# Tuning a minibinder against a Bacteroidota acylphosphatase

The target is an acylphosphatase from an unclassified Bacteroidota bacterium: MNSVSRVRIVITGNAQRVGFRHRAFQAAVALGITGKAMYVDQSLVIEAEGNDSDLGMFISWCHKGPAGSVIDNIEVVAIEKLHSKSFDIVSGVLAAKPLVTINV

The starting design is an 89-residue minibinder: MSQIEKLIKEAIEIIEDLQKKFKNSNSLSPAETEKIMKKFADLVNILILLKILVEQDPDSKEAKKEVKKLDKANKKLMEKFLKLILKNN

Predicted starting complex, target first:
């Protein structure tokens, strides 16, 4: 059935050098996928929301990416849907959050 | 052969190859799954370009119909692919 699902896709390799985030945005818009794409440390992290067929096509596209892509690993995990209305690019490169302990 | 006709032919070839693979398979190895995902990636890129080209061409009525057929076939193949992946779980 064509229910809406959301996945998190984590791609390692040379994504930053080939503009993978922007090309993922273009593919998502063409496929009707909503969510967001961001660089986190050396990884490209994409949250993608859509029906199962469109997500399958988008995930499949991620296995090639733009010309010149080198993909070392792709991890796809189902996550809770957020009913996103658009696909957004998160600018810059985020650091993975360290474990924060509060010492008093 | 025009760029649109060439791309339609390439899309048909990918679709026919995928149809043959799914007709003969009850399950897919990880290596086969990755190869199929890359074929779907090629098909997605072709369909995106075709949609742009047919919107730019005022004489593209028949090509627009063919692109809609290719879209529908692609969705059916993806549904079959997803079912095969679930059998491997």
């Amino acid at each position: 059935m064509n229910s809406v699902s959301r996945v998190r896709i984590v791609i390692t390799g040379n994504a930053q050098r080939v503009g993978f985030r922007h090309r993922a945005f273009q593919a998502a818009v063409a496929l009707g996928i909503t969510g967001k794409a961001m660089y986190v440390d050396q990884s490209l992290v994409i949250e993608a929301e859509g029906n199962d067929s469109d997500l399958g096509m988008f995930i499949s596209w991620c296995h090639k990416g733009p010309a010149g892509s080198v993909i070392d690993n792709i991890e796809v995990v189902a996550i809770e849907k957020l009913h996103s209305k658009s696909f957004d690019i998160v600018s810059g490169v985020l650091a993975a959050k360290p474990l924060v302990t509060i010492n008093v | 052969m025009s760029q649109i006709e060439k791309l339609i032919k390439e899309a048909i070839e990918i679709i026919e190859d995928l149809q043959k693979k799914f007709k003969n398979s009850n399950s897919l190895s990880p290596a086969e799954t990755e190869k199929i995902m890359k074929k779907f990636a090629d098909l997605v890129n072709i369909l995106i370009l075709l949609k742009i080209l047919v919107e730019q061409d005022p004489d593209s009525k028949e090509a627009k119909k063919e692109v809609k057929k290719l879209d529908k076939a692609n969705k059916k193949l993806m549904e079959k692919f997803l079912k095969l992946i679930l059998k491997n779980n």

The site is a helical surface where the target's A30, L31, M57 and W61 offer nonpolar contact, flanked by charged D52 and K64. The binder meets it with helices 2 and 3.

All structures and binding outcomes here come from computation, and none has been measured. Each trial makes replacements in the parent sequence, the best binder so far, and is compared with it. The parent changes only when a variant is carried forward.

## 1. What does M to R at position 78 do?

Prediction: binding is greatly reduced. The binder's M78, on helix 3, lies against target S53, G56 and M57. With arginine, no reliable binding arrangement emerges. A charged group probably suits this close, uncharged patch poorly.

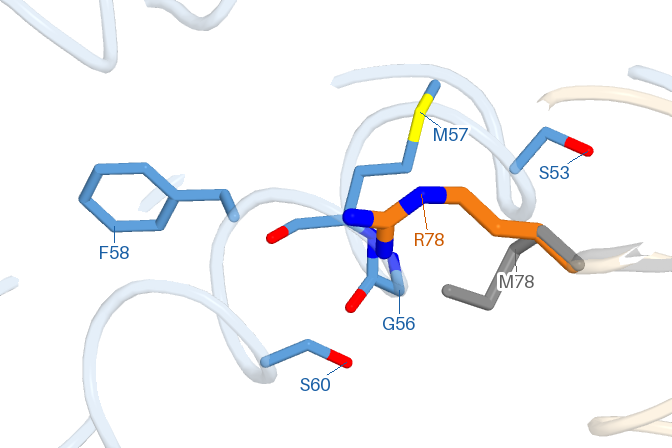
M to R at position 78, laid onto the parent's pose near target S53, G56 and M57, with the old side chain gray, the new one orange and target residues blue. The close-ups each come from a single predicted structure, whose polar contacts are dashed; the discussion ignores those that don't recur across predictions.

## 2. What about A to P at position 41, V to P at 44, E to D at 79 and L to V at 82?

Prediction: these replacements reduce binding. The binder shifts, position 41 leaves target W61, position 44 leaves target L31, and the binder's N45 loses its hydrogen bond to W61. Prolines may distort helix 2, while the new D79 sits near the like charge of target D52. Either could contribute.

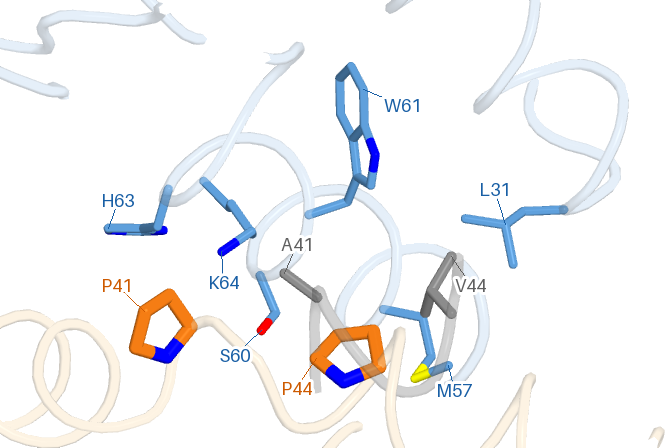
V to P at position 44 and A to P at 41, with target L31, M57, W61 and K64.

## 3. How do M to F at position 37, N to L at 74, F to L at 81 and L to F at 82 fare?

Prediction: binding is reduced. The binder's F82 reaches target S5, V7, L55 and I59 as well as D52, and its L74 settles against target M57. Position 37 keeps target H63 but loses S60. The added nonpolar contact looks helpful, so the contacts do not readily explain the result.

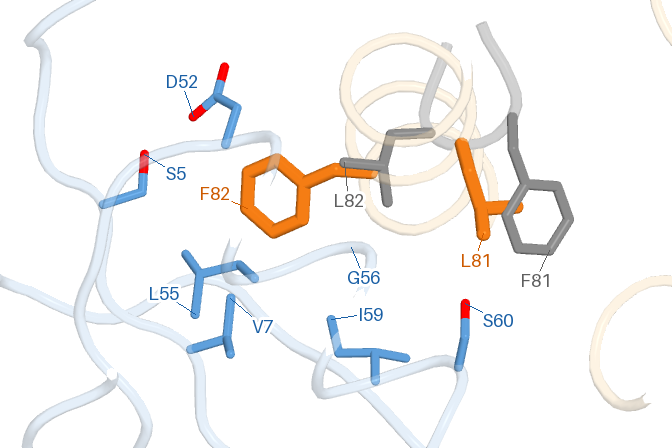
L to F at position 82 and F to L at 81, with the old binder laid onto the new pose near target V7, D52, L55 and I59.

## 4. What follows from E to V at position 34 and D to N at 42?

Prediction: a large reduction in binding. The complex can no longer be modelled with confidence. The binder's E34 only grazes target H63, but its D42 forms a salt bridge with target K64. Neutralizing that aspartate is the likelier cause, though it is not tested alone.

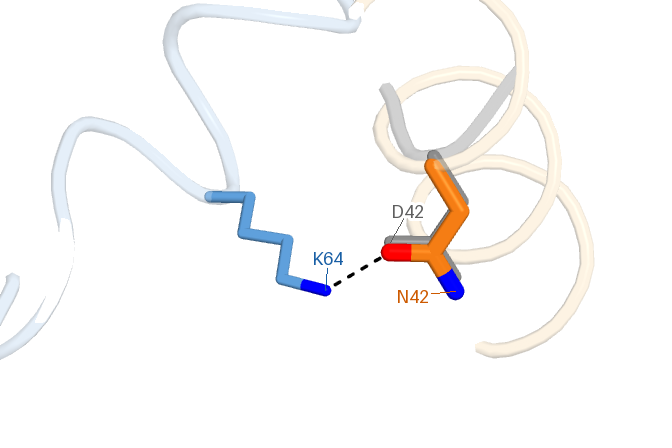
D to N at position 42, beside target K64.

## 5. What happens with M to S at position 37, V to F at 44, N to M at 45 and M to K at 78?

Prediction: binding is sharply reduced. No dependable pose remains. The replacements shorten the side chain against target H63, add bulk beside L31, remove a hydrogen-bond partner for W61 and bring charge to G56. Their effects cannot be separated.

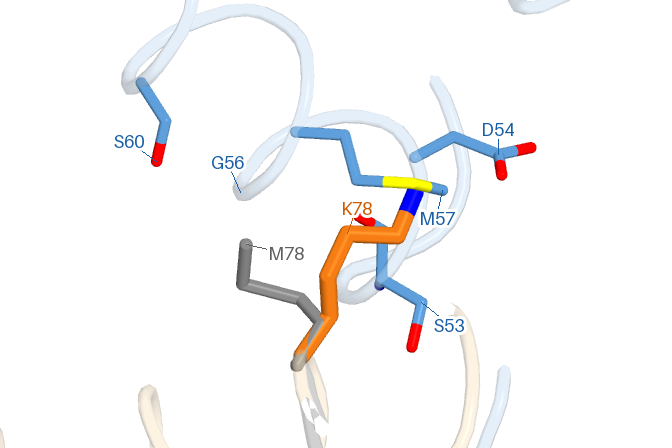
M to K at position 78, laid onto the parent's pose near target S53, G56 and M57.

## 6. How does M to E at position 78 compare?

Prediction: binding is greatly reduced. Glutamate, like arginine, leaves the binder without a clear placement. Since both charges fare badly, the patch at target S53, G56 and M57 seems to prefer a neutral partner.

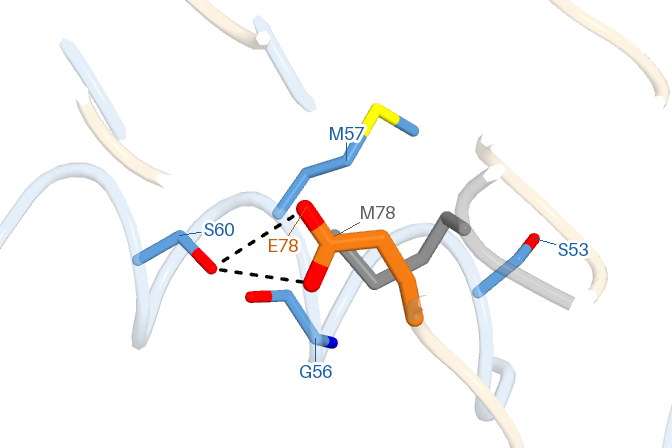
M to E at position 78, with target S53, G56 and M57.

## 7. What is the effect of E to G at position 79?

Prediction: a steep reduction in binding. The binder's E79 only brushes target S53, yet the variant has no trustworthy pose. So light a contact hardly explains this. Glycine's flexibility may instead weaken helix 3 right beside M78.

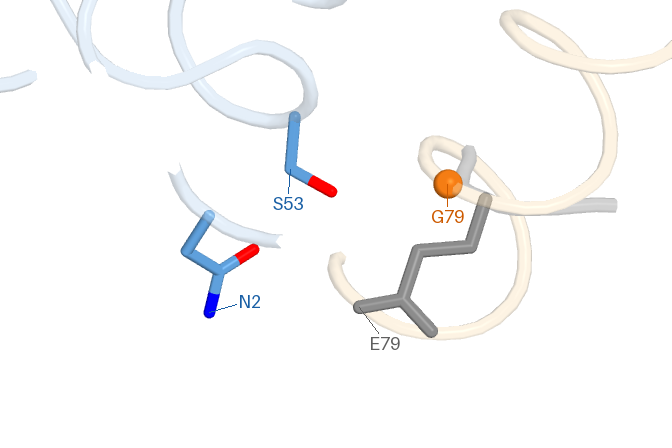
E to G at position 79, laid onto the parent's pose near target N2 and S53.

## 8. What does F to L at position 40 change?

Prediction: binding is strongly reduced. The binder's F40 has only marginal contact with target S60, but with leucine the pose becomes uncertain. The ring may support the binder's own helix packing, something the target contacts cannot show.

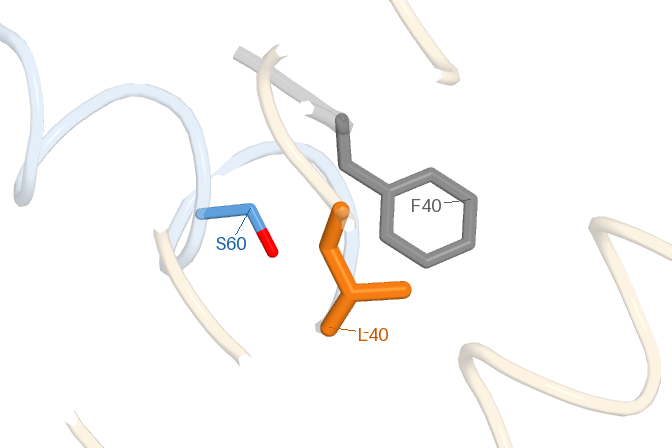
F to L at position 40, near target S60.

## 9. What about M to I at position 37, V to I at 44, K to R at 75 and L to K at 82?

Prediction: together they reduce binding greatly. No convincing complex forms in the model. In the parent sequence, position 37 meets target S60 and H63, positions 44 and 75 meet M57, and 82 meets D52. Even modest shape changes might add up across these contacts, but no single cause stands out.

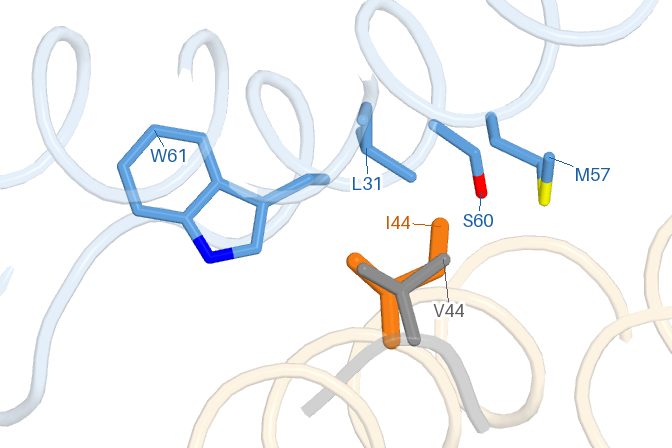
V to I at position 44, with target L31, M57 and W61.

## 10. What does N to A at position 74 do?

Prediction: binding is improved. Both side chains only skim target M57. Nearby, the binder's F40 comes to rest on M57 while its K75 moves off it. Alanine favors helices and may steady helix 3 or let it settle differently. This variant becomes the parent sequence.

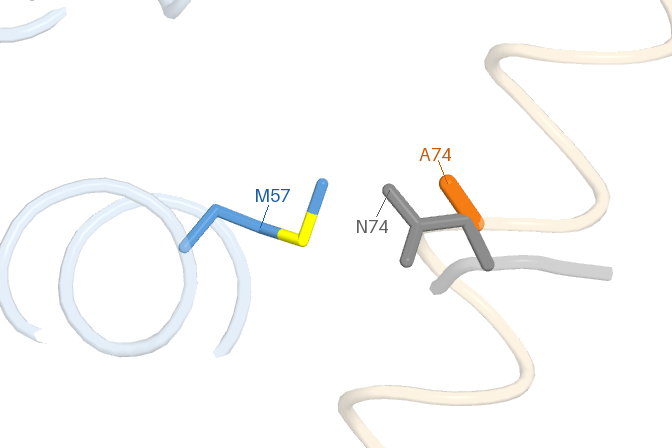
N to A at position 74, near target M57.

## 11. How do A to S at position 74 and M to E at 78 fare?

Prediction: binding is much reduced. The binder has no well-defined pose. Glutamate again replaces the methionine against target G56 and M57, which was enough alone in trial 6, so little can be learned about the serine.

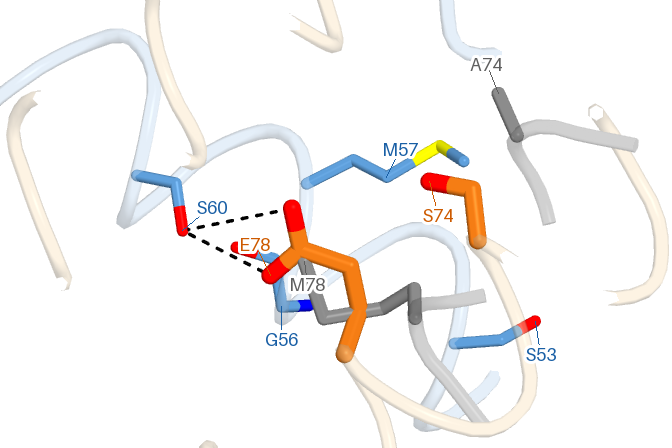
M to E at position 78 and A to S at 74, with target S53, G56 and M57.

## 12. What follows from K to R at position 75, M to I at 78, E to D at 79 and L to I at 82?

Prediction: a large reduction in binding. The model cannot place the binder reliably. Arginine could in principle keep the salt bridge that the binder's K75 makes with target D54. However, isoleucine branches near the backbone and may fit target G56 less well than methionine, and aspartate favors helices less than glutamate does. The cause remains unresolved.

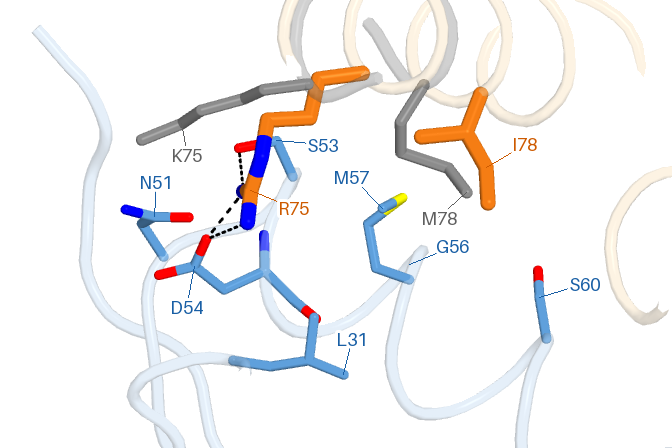
K to R at position 75 and M to I at 78, with target S53, D54, G56 and M57.

## 13. What happens with I to V at position 48 and E to L at 79?

Prediction: the pair improves binding. The binder's smaller V48 keeps target A27 and A30 and adds L31 and W61, while its L79 packs against target S53. Its K51 also leans on A30, although positions 37, 40 and 41 each lose a contact. Closer nonpolar packing is a plausible reason, with the credit undivided. Both replacements are carried forward.

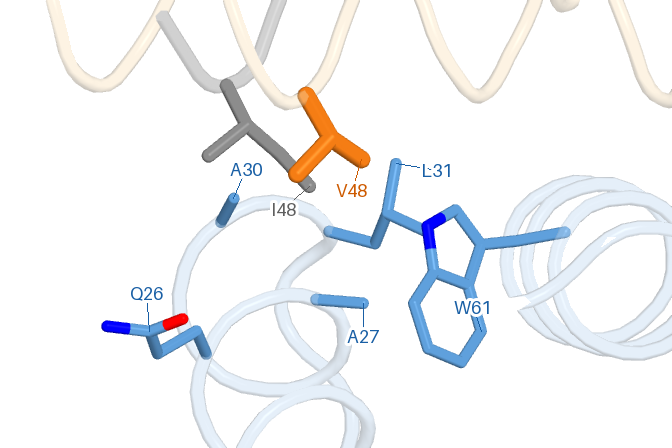
I to V at position 48, with target A27, A30, L31 and W61.

## 14. What about M to E at position 37, N to D at 45, V to L at 48 and K to R at 51?

Prediction: binding is greatly reduced. The binder's D45 gains a hydrogen bond to target W61 and a salt bridge with K64, and its R51 keeps the hold on target A30. But E37 makes only glancing contact with target H63, L48 loses L31 and W61, and V44 loses L31. The lost packing may outweigh the polar gains.

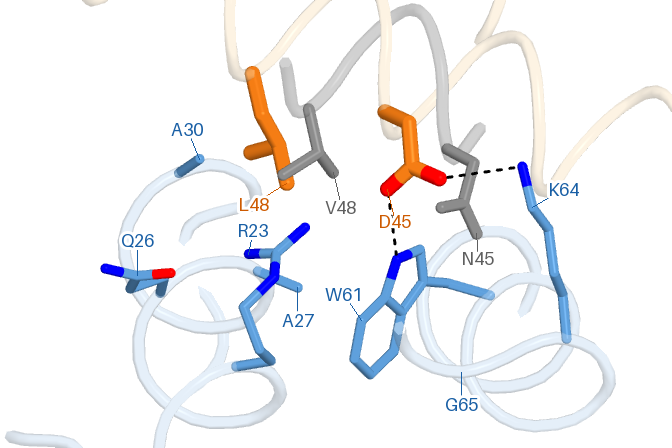
V to L at position 48 and N to D at 45, with target A27, A30, W61 and K64.

## 15. How do N to L at position 45 and M to L at 78 compare?

Prediction: binding is heavily reduced. No credible pose is found. Leucine at 45 cannot hydrogen-bond with target W61 or K64, and at 78 it puts a branched side chain against target G56 and M57. Nonpolar character alone may not be enough at 78, though either replacement could be responsible.

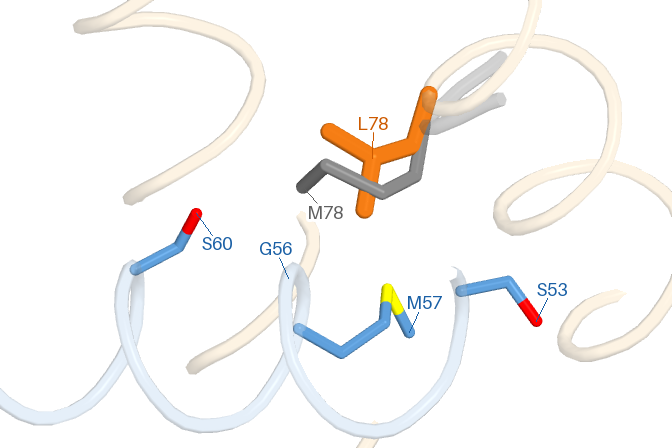
M to L at position 78, with target S53, G56 and M57.

## 16. What does N to Q at position 88 change?

Prediction: binding is essentially unchanged. Neither side chain, near the binder's C-terminus, keeps contact with the target. The binder's N45 loses its packing on target W61 at no clear cost. The parent sequence stays.

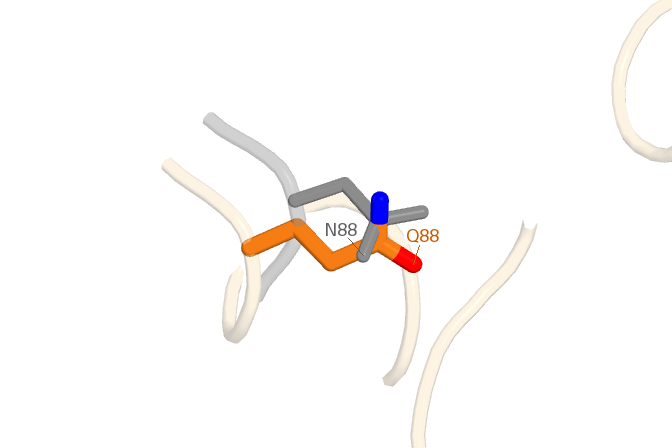
N to Q at position 88, with no target residue close enough to draw.

## 17. What is the effect of L to F at position 82?

Prediction: a marked, large reduction in binding. The binder's L82 rests on target D52, whereas F82 finds no lasting contact, and its N45 slips from target W61 and K64. The ring's wider reach in trial 3 does not recur. Both variants do worse, suggesting that phenylalanine disturbs how the binder sits.

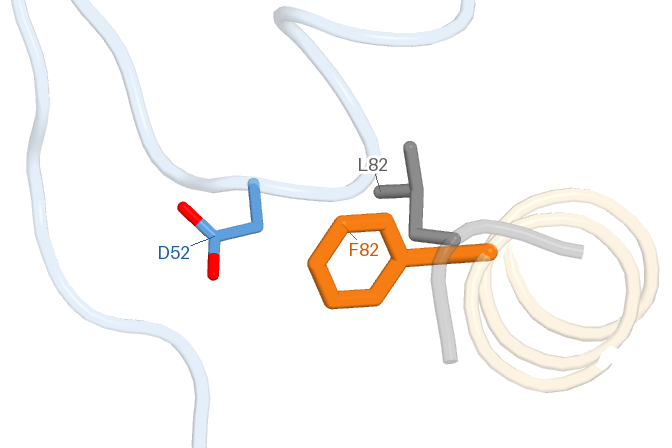
L to F at position 82, beside target D52.

## 18. What does K to T at position 51 do?

Prediction: binding is reduced. The binder's K51 lies against target A30 and hydrogen-bonds to its backbone. Threonine does neither, probably because it is too short, and the binder's V48 also loses A30. Packing regained at positions 37, 40 and 41 apparently does not compensate.

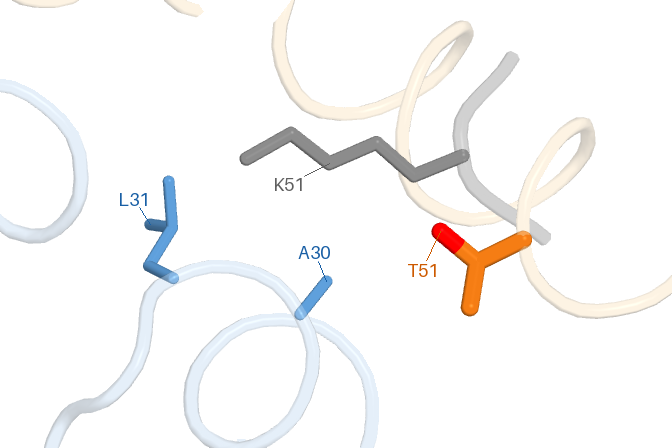
K to T at position 51, with target A30 and L31.

## 19. What follows from N to D at position 45, L to F at 47, K to R at 75 and L to Q at 82?

Prediction: binding is improved. The binder's D45 hydrogen-bonds to target W61 and pairs with K64. Its R75 keeps the salt bridge to target D54 and adds a hydrogen bond to the backbone of L31, while its Q82 bonds to the backbone of target D52. Position 47 still only grazes target M57.

Binder positions 37, 40 and 41 regain packing as V48 gives some up. The new polar bonds may explain the gain, but D45 and R75 also appear in poorer variants, so the credit belongs to the combination. All four replacements are kept.

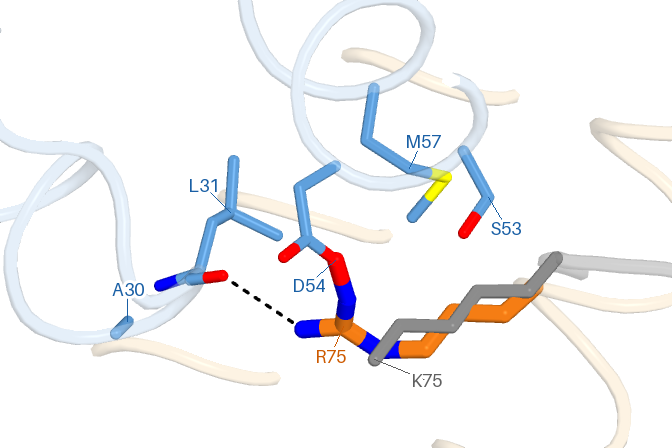
K to R at position 75, with target L31, S53 and D54.

## The resulting design

Trial 19 gives the best design overall, with a confidently modelled interface and predicted binding far better than at the start: MSQIEKLIKEAIEIIEDLQKKFKNSNSLSPAETEKIMKKFADLVDIFVLLKILVEQDPDSKEAKKEVKKLDKAARKLMLKFQKLILKNN

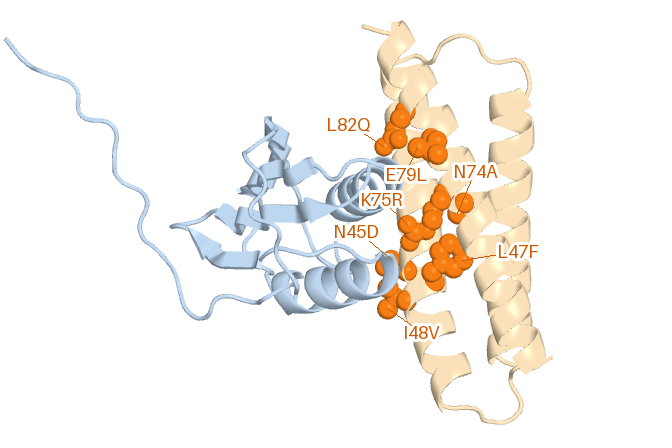
The whole final complex, with the target pale blue, the binder pale orange and side chains that differ from the start as orange spheres.

## What this target wants from a binder

The predictions favor a closely fitted nonpolar center. The binder's M78 covers target S53, G56 and M57, and every variant replacing it does much worse. Its F40 rests on target M57, its small A41 on W61, and its V44 on A27, L31, M57 and W61. Around these, the favored design has M37 against target S60 and H63, a compact V48 by Q26, L79 on S53 and a small alanine at 74.

At the rim, the predictions favor acidic side chains at binder positions 42 and 45 facing target K64, and long basic ones at 51 and 75 reaching the backbone of target A30 and L31, with 75 also pairing with D54. Glutamine at 82 offers a hydrogen bond to the backbone of target D52. Several of these preferences are seen only in combination.

Single replacements argue against charge at binder position 78, glycine at 79, leucine at 40, threonine at 51 and phenylalanine at 82. Combined ones also suggest avoiding prolines in helix 2 and keeping the charge at 42.